# Shaping a nanobody against a Streptomyces anti-anti-sigma factor

A lone lysine supplies the only positive charge on one patch of a Streptomyces anti-anti-sigma factor. The rest of the patch, spread over helices and loops, is mostly leucine, valine and threonine. This is the surface our nanobody faces. Every structure and binding effect described here is a computational prediction, not a measurement.

Target sequence, possibly a single domain: MEVLAYRADGAVAVEIPGVIDFHQRRDVLETLLGHLRACEEPELVVHLHDCLVTSTALDILCELHSAATEHAVAVRVMVPPLAVKVFTVTGLEHLLNVRPTEQAGRV

Starting nanobody: QVQLQESGGGLVQPGGSLRLSCAASGFTLYIIAMGWFRQAPGKEREFVAASILFGGITNYADSVKGRFTISTDNAKNTVYLQMNSLNSGDTAVYYCAALLEDYDSEGNYVLEAYWGQGTQVTVSS

Predicted starting complex, target first:
């Protein structure tokens, strides 16, 4: 999976272009944890560009959140509007500071 | 048909406790998460608590942390909400929600949310 990462606006941003399926779990998680460990900014932003959020993606983001808490880095997840409901039902919307990608830059 | 049946609501004094249950029934798919939401009159439905079955993760709204405990019995497809130290701000209809993993008739992966009918919790002085 091709993952783009960069610094912007006091955060490290990581772009996930496609669906995270079970076969990609280890590679995606290791990539995200690598960026977390190298993160010198107070925030790590993960952009999920595909509206299909799988149980594998949720599992990865939960592990990322746990690790980020240990490193004192805040996690924020940007998702297509149609994917927000998956985070709402699981309670992860609050935990991961989920935002739709087409929403204005404030709450 | 997937059905979520809540029970355990009622009238309680401030400082009291209630235990809510929600059982999933029908043709039950693989359940990824179960949780609770509530809606007070004139307000938007709000998140209360959820249990995500992989990883044993529980999430709570800030307003209920330390007072409410979510738990599950996976063999019964049932989620519980133990509500302690209740106050008037907890008065609401409480809804069970479940997130189920499925595959459609074409074999495409799907995550779908299901909601119960709600159970009333009233905290009155």
């Amino acid at each position: 999976m091709e993952v783009l990462a960069y610094r912007a606006d006091g955060a490290v941003a990581v772009e996930i272009p496609g669906v995270i399926d079970f076969h990609q779990r280890r590679d995606v998680l290791e990539t995200l944890l690598g960026h977390l460990r190298a993160c010198e900014e107070p925030e790590l932003v993960v952009h999920l560009h595909d509206c299909l959020v799988t149980s594998t993606a949720l599992d990865i983001l939960c592990e990322l959140h746990s690790a980020a808490t240990e490193h004192a880095v805040a996690v924020r997840v940007m998702v297509p509007p149609l994917a927000v409901k998956v985070f709402t039902v699981t309670g992860l919307e609050h935990l991961l500071n989920v935002r739709p990608t087409e929403q204005a830059g404030r709450v | 048909q997937v059905q979520l049946q809540e029970s355990g609501g009622g009238l309680v004094q401030p400082g009291g406790s209630l235990r809510l249950s929600c059982a999933a029934s029908g043709f039950t798919l693989y359940i990824i998460a179960m949780g609770w939401f509530r809606q007070a009159p004139g307000k938007e439905r709000e998140f209360v608590a959820a249990s995500i079955l992989f990883g044993g993760i529980t999430n709570y709204a800030d307003s209920v942390k330390g007072r409410f405990t979510i738990s599950t019995d996976n063999a019964k497809n049932t989620v519980y909400l133990q509500m302690n130290s209740l106050n008037s701000g907890d008065t609401a209809v409480y809804y069970c929600a479940a997130l189920l993993e499925d595959y459609d008739s074409e074999g495409n992966y799907v995550l779908e949310a299901y909601w119960g009918q709600g159970t009333q919790v009233t905290v009155s002085s």

Numbering runs sequentially along each chain, with no antibody scheme. The nanobody meets the target through its framework and three binding loops, CDR1 to CDR3. Each variant is built on, and compared with, the best design so far. All substitutions are in the nanobody, and target residues are marked as such.

## Arginine in place of Phe54, serine for Gly55, valine for Leu99

In CDR2, Phe54 rests against target Leu58 and Asp59, while Gly55 has no steady partner. Leu99, in CDR3, only grazes the target. Predicted affinity is much lower. Val99 settles against target Val89, but Arg54 and Ser55 hardly make contact, and nanobody Tyr109 loses a hydrogen bond. This design may depend on the ring's packing.

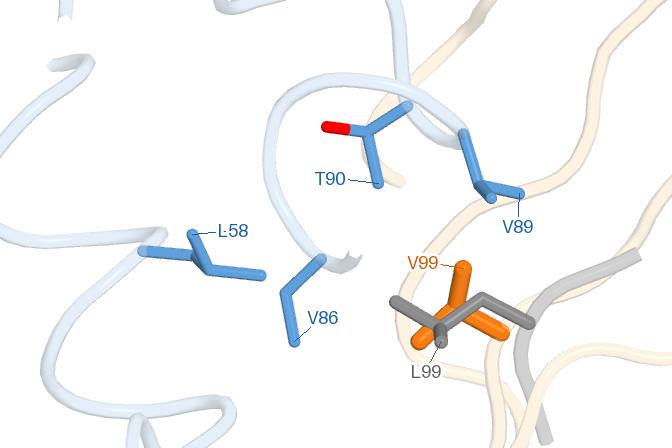
Valine in place of Leu99 near target Leu58, Val86, Val89 and Thr90, with the old side chain gray, the new one orange and the target blue. In every panel, a dashed line is a polar contact in that particular model; the text counts only contacts that most of the models share.

## Glutamine in place of Leu111, aspartate for Ala113

Both sit in CDR3, where Leu111 leans on target Thr54 and Val86, and Ala113 brushes target Val89. The pair is predicted to impair binding severely. No reliable binding arrangement emerges, so there are no contacts to explain why.

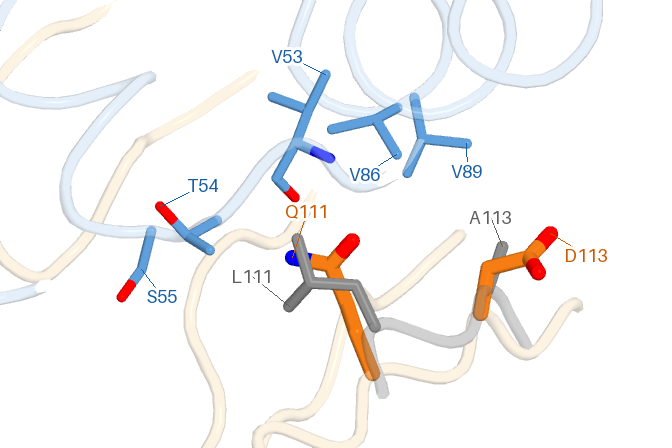
Gln111 and Asp113, overlaid on the earlier pose, near target Thr54, Val86 and Val89.

## Alanine in place of Phe54, glycine for Ala98, threonine for Glu101

Phe54 covers target Leu58 and Asp59, Ala98 skims target Val89, and Glu101 hydrogen-bonds to target Ser55. The predicted effect is strongly negative, and the nanobody's placement becomes uncertain. All three side chains shrink, perhaps removing too much contact at once.

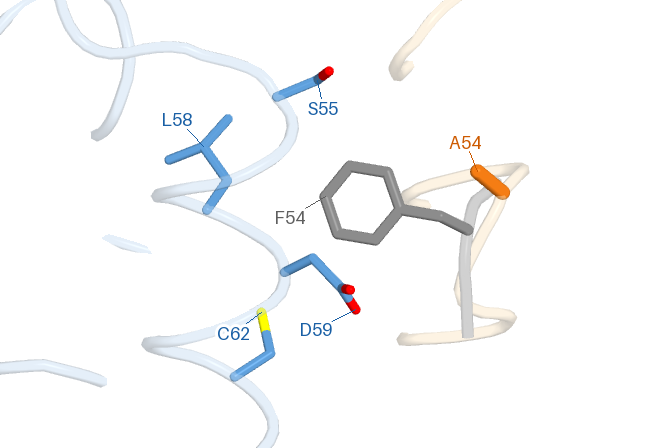
Ala54, overlaid on the earlier pose, near target Leu58 and Asp59.

## Tyrosine in place of Phe54, glutamate for Asp102, arginines for Tyr103 and Asn108

Of these four, only Phe54 has steady partners, target Leu58 and Asp59. The variant is predicted to diminish binding sharply. Tyr54 merely grazes target Ser55, the other three still make no lasting contact, and nanobody Glu101 loses its hydrogen bond. Keeping an aromatic ring does not seem enough to preserve the fit.

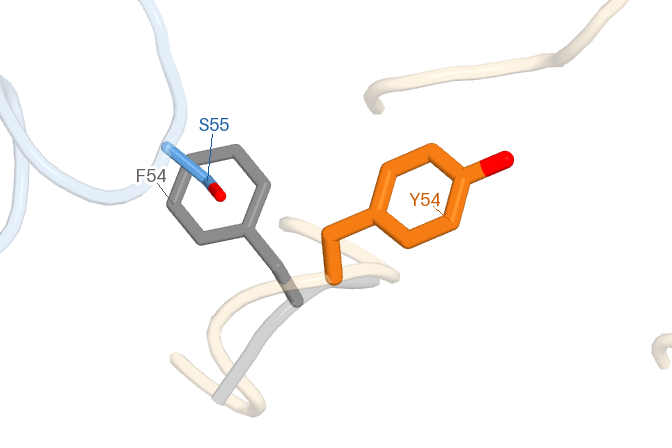
Tyrosine in place of Phe54 near target Ser55, with the old binder overlaid on the new pose.

## Threonine in place of Ile52, tryptophans for Phe54 and Ala113, isoleucine for Leu111

Ile52, in CDR2, touches target Thr90 and Leu92. Phe54 meets target Leu58 and Asp59, Leu111 meets target Thr54 and Val86, and Ala113 brushes target Val89. Predicted affinity is far lower, with no convincing complex. Two tryptophans may be hard to accommodate.

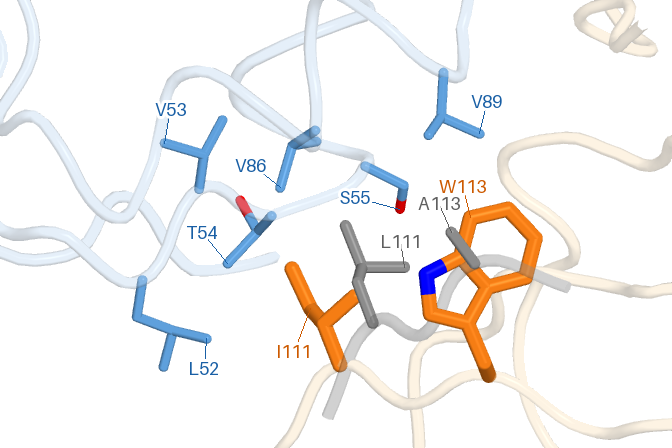
Ile111 and Trp113 near target Thr54, Val86 and Val89.

## Tyrosine in place of Ala33 and Phe54, leucine for Ala50 and Ala113

Ala33 and Ala50 both sit against target Thr90, Phe54 against target Leu58 and Asp59, and Ala113 near target Val89. The predicted effect is heavily negative, and no trustworthy pose is found. An alanine in direct contact often has little room to grow, so crowding is plausible.

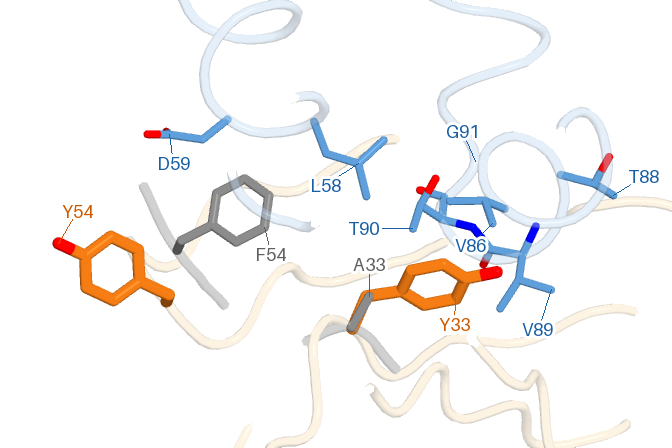
Tyr54 and Tyr33, overlaid on the earlier pose, with target Leu58, Asp59 and Thr90.

## Phenylalanine in place of Ile32, valine for Ile52, arginine for Tyr109, aspartate for Ala113

Ile32, in CDR1, touches target Ser55, and Ile52 touches target Thr90 and Leu92. Tyr109 lies against target Leu52 and Thr54 and hydrogen-bonds to the target's Ser55 backbone. Ala113 skims target Val89. Together, the substitutions are predicted to boost binding, and all four carry forward.

Phe32 spreads across target Thr54, Ser55, Leu58 and Val86, while Asp113 forms a salt bridge with target Lys85. Val52 makes only light contact, and Arg109 keeps just target Leu52. Nanobody Phe54 leaves its partners, and Ile57 picks up target Leu58. A broad ring and a charge pair probably outweigh the losses, though neither is tested alone.

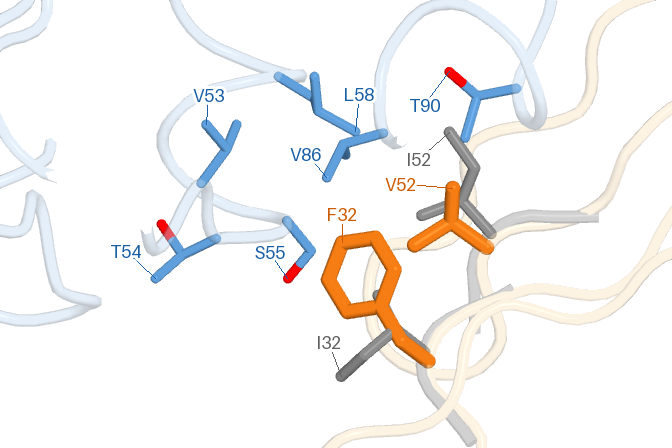
Phe32 and Val52 near target Ser55, Leu58, Val86 and Thr90, with the old binder overlaid on the new pose.

## Proline in place of Ile57, aspartate for Asn59, glutamine for Glu112

Ile57 rests on target Leu58, Asn59 hydrogen-bonds to the backbone of target Thr90 and Gly91, and Glu112 pairs with target Lys85. Predicted affinity is much lower, without a dependable pose. Aspartate lacks asparagine's hydrogen-bond donor, glutamine lacks the charge and proline constrains the backbone. Any could contribute.

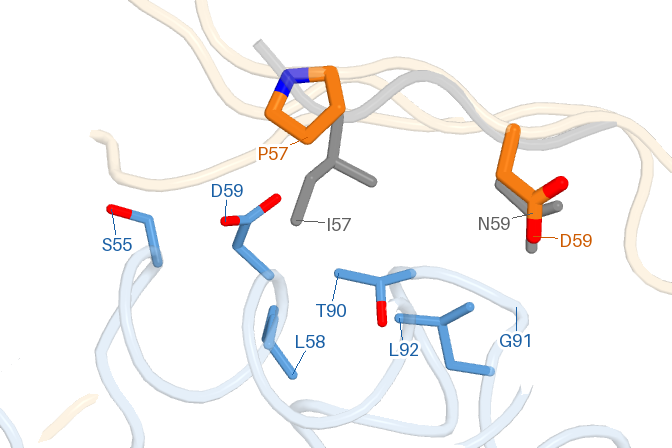
Nanobody Asp59 and Pro57, overlaid on the earlier pose, near target Leu58, Thr90 and Gly91.

## Phenylalanine in place of Ile57, methionine for Leu99

Ile57 contacts target Leu58, and Leu99 now lies against target Lys85, Val86 and Val89. These substitutions are predicted to impair binding greatly. Phe57 reaches widely, from target Ser55 to Cys62 and Leu92, but nanobody Phe32 loses target Thr54, Ser55 and Leu58, and Met99 misses target Val86. The two rings may compete for one surface.

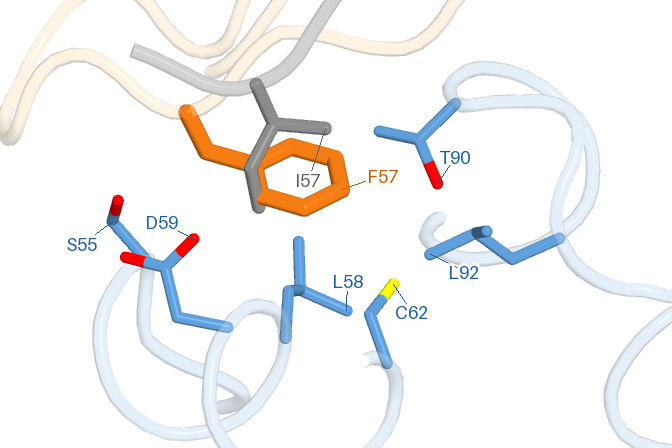
Phe57 near target Ser55, Leu58, Asp59, Cys62 and Leu92.

## Arginine in place of Phe54, valine for Leu99, glutamine for Leu111

By now Phe54 only grazes target Ser55. Leu99 touches target Lys85, Val86 and Val89, and Leu111 touches target Leu52 and Val86. Predicted affinity is higher, making this the best design so far.

Gln111 keeps leucine's partners, hydrogen-bonds to the backbone of target Val53 and uses its own backbone to bond with target Lys85. Val99 holds both target valines and Arg54 stays peripheral, though Asp113 loses its salt bridge. The new hydrogen bonds are a likely benefit. All three substitutions appeared earlier in unfavorable variants, so context seems to matter: Phe54, for instance, now has little packing to lose.

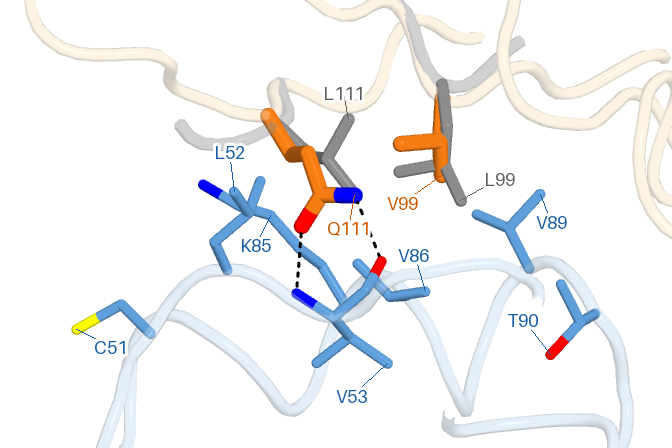
Gln111 and Val99 near target Val53, Lys85, Val86 and Val89.

## Glutamate in place of Ile57, tyrosine for Gln111

Ile57 lies against target Leu58 and Asp59, while Gln111 links target Val53 and Lys85. The predicted effect is strongly negative. Tyr111 retains both hydrogen bonds, but Glu57 loses the packing and only brushes target Ser55 and Asp59. Putting one acid beside another may be the larger cost.

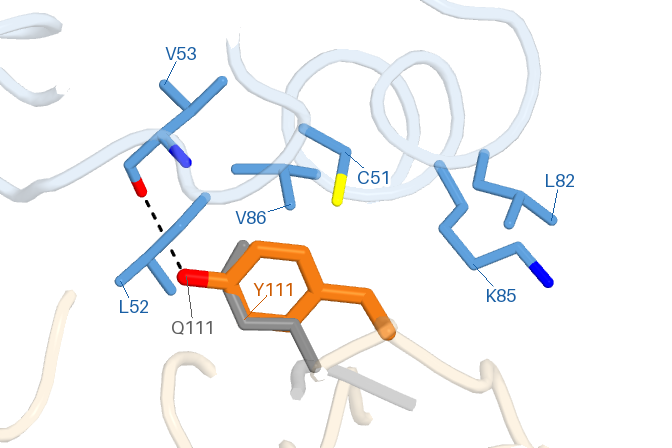
Tyr111 near target Leu52, Val53, Lys85 and Val86.

## Tyrosine in place of Phe32, histidine for Val52, methionine for Ile57, glutamate for Asp113

Phe32 spans target Thr54, Ser55, Leu58 and Val86. Val52 touches target Thr90, Ile57 target Leu58 and Asp59, and Asp113 target Lys85. Predicted affinity is far lower, and the complex is too uncertain to read. Longer or bulkier side chains may overfill the interface.

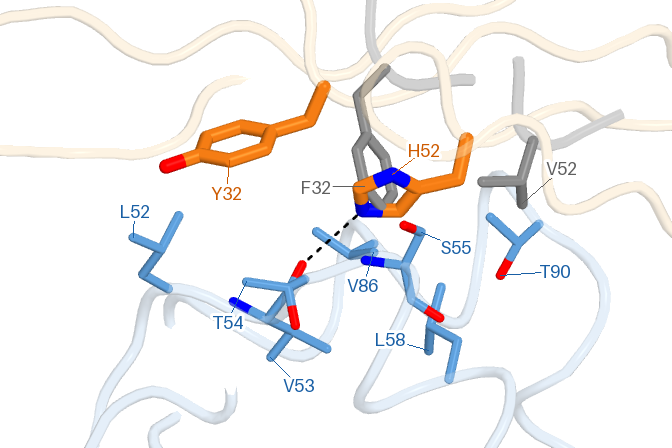
Tyr32 and His52 near target Ser55, Leu58, Val86 and Thr90.

## Glycine in place of Leu29, isoleucine for Val110

Neither Leu29 in CDR1 nor Val110 in CDR3 touches the target steadily. The pair is predicted to improve binding and is kept. The new residues make no steady contact either, so the contacts leave the gain unexplained. An effect on loop shape is possible.

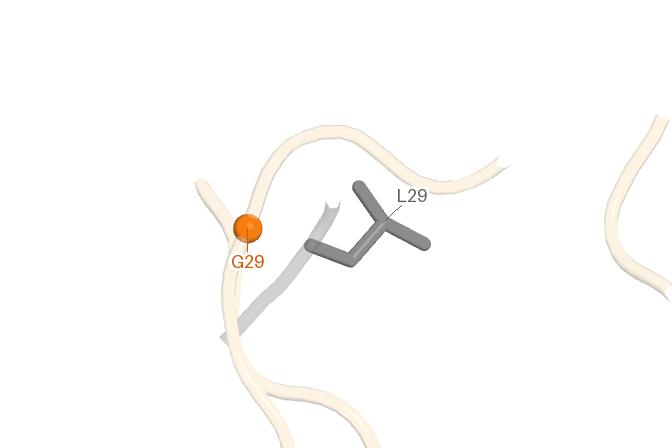
Glycine in place of Leu29, with no target residue close enough to draw.

## Asparagine in place of Gln111, alanine for Asp113

Gln111 touches target Leu52 and Val86 alongside its two hydrogen bonds, and Asp113 rests on target Lys85. The variant is predicted to diminish binding greatly. The shorter Asn111 keeps both bonds but loses target Leu52. Ala113 still touches the lysine, yet nanobody Glu112 loses its salt bridge to it. Nanobody Arg109 gains one with target Asp21, apparently too little to compensate.

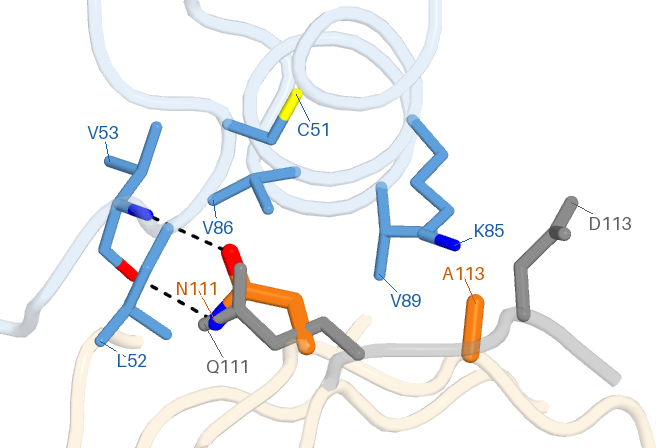
Asn111 and Ala113 near target Leu52, Val53 and Lys85.

## Leucine in place of Phe32 and Arg109, isoleucine for Val99, asparagine for Gln111

Phe32 covers target Thr54, Ser55, Leu58 and Val86, and Val99 touches target Val86 and Val89. Arg109 and Gln111 share target Leu52. Predicted affinity is lower. Leu109 holds that contact and Ile99 adds target Lys85, but Leu32 loses target Thr54 and Val86, and Asn111 again misses target Leu52. Reduced reach is a likely cause.

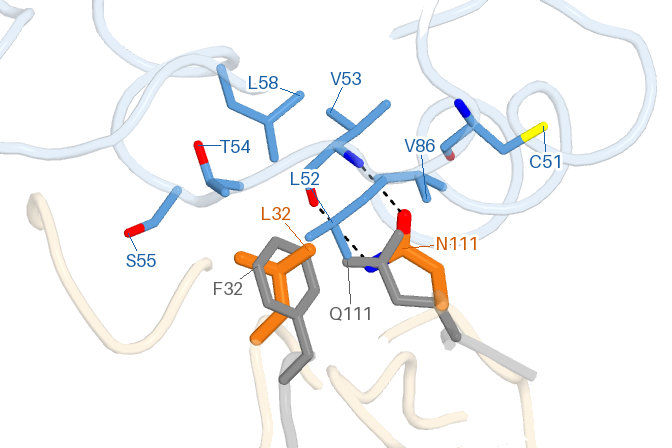
Asn111 and Leu32 near target Leu52, Val53, Ser55 and Leu58.

## Valine in place of Ala50, threonine for Ile57, arginine for Gln111

Ala50 abuts target Thr90, Ile57 meets target Leu58 and Asp59, and Gln111 bonds to target Val53 and Lys85. The predicted effect is severely negative, with no credible pose. Crowding at the threonine or a positive charge near the lysine could be responsible.

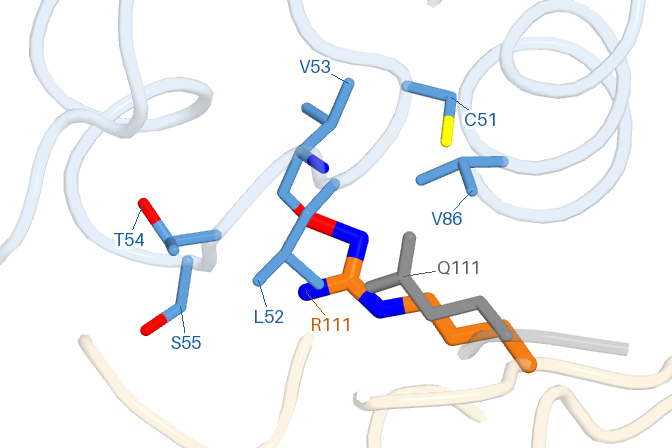
Arg111 near target Leu52, Val53 and Val86.

## Tryptophan in place of Phe32, leucine for Val52, glutamate for Gln111

Phe32 and Gln111 share target Val86, and Val52 touches target Thr90. This combination is predicted to impair binding sharply, leaving the placement unresolved. Glutamate's side chain cannot donate a hydrogen bond as glutamine's can, and the other two add bulk that may not fit.

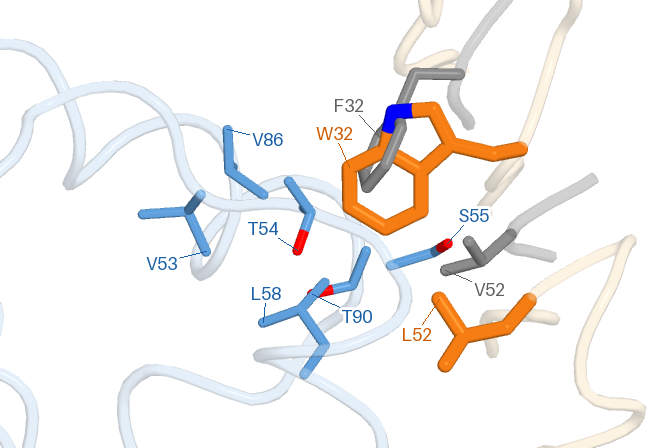
Trp32 and Leu52 of the nanobody near target Leu58, Val86 and Thr90.

## Tryptophan in place of Phe32, leucine for Ala50, glutamine for Arg54, valine for Asn59

Phe32 spans target Thr54, Ser55, Leu58 and Val86, while Arg54 skims target Ser55. Ala50 touches target Thr90, and Asn59 bonds to the target backbone at Thr90 and Gly91. Predicted affinity is much lower, again without a reliable complex. Valine's side chain cannot make those bonds, and added bulk may compound the loss.

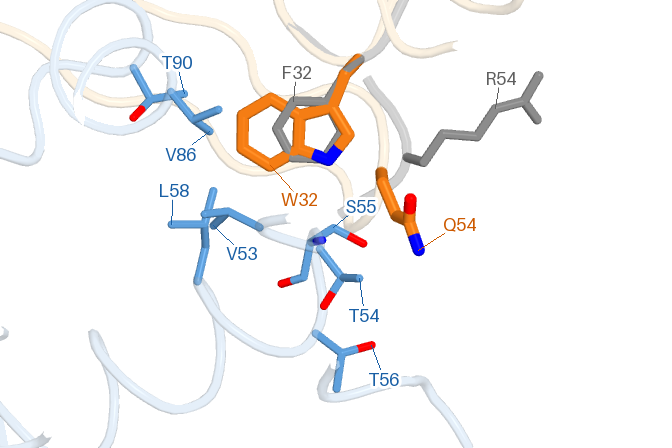
Trp32 and Gln54, overlaid on the earlier pose, near target Ser55, Leu58 and Val86.

## What this target wants from a binder

The best design overall is the one that gained Gly29 and Ile110. Its predicted binding is far better than the starting nanobody's, and its interface is modelled with confidence.

Final nanobody: QVQLQESGGGLVQPGGSLRLSCAASGFTGYIFAMGWFRQAPGKEREFVAASVLRGGITNYADSVKGRFTISTDNAKNTVYLQMNSLNSGDTAVYYCAAVLEDYDSEGNRIQEDYWGQGTQVTVSS

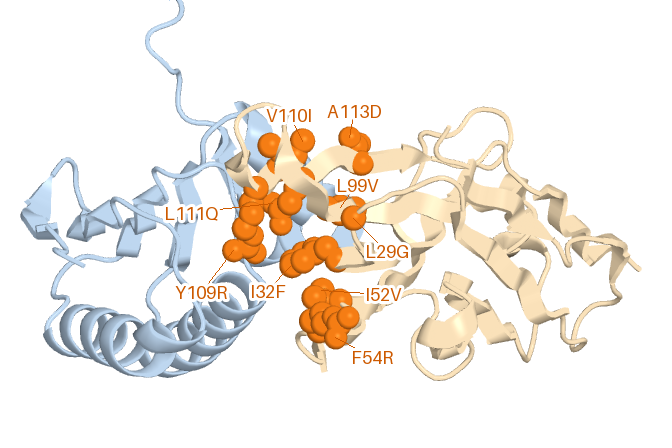
The final complex, with the target pale blue, the nanobody pale orange and side chains that differ from the start as orange spheres.

The predictions favor hydrophobic side chains of the appropriate size. Phenylalanine at nanobody position 32 covers target Thr54, Ser55, Leu58 and Val86, with Ile57 also on target Leu58. Framework Phe37 and Phe47, together with the small Ala50, Val52, Ala97 and Val99, enclose the target from Val86 to Gly91.

They also favor well-placed polar groups. Nanobody Asn59 bonds to the backbone of target Thr90 and Gly91, and Gln111 reaches the backbone of target Val53 while joining Arg109 against target Leu52. The acidic Glu112 and Asp113 flank target Lys85, with Glu112 making the salt bridge.

The predictions argue against extra bulk at nanobody positions 32, 50 and 52, a ring or an acid at 57, replacing Asn59, shortening Gln111, and removing negative charge near the target's lysine. Because substitutions always come in groups here, each of these preferences is an inference.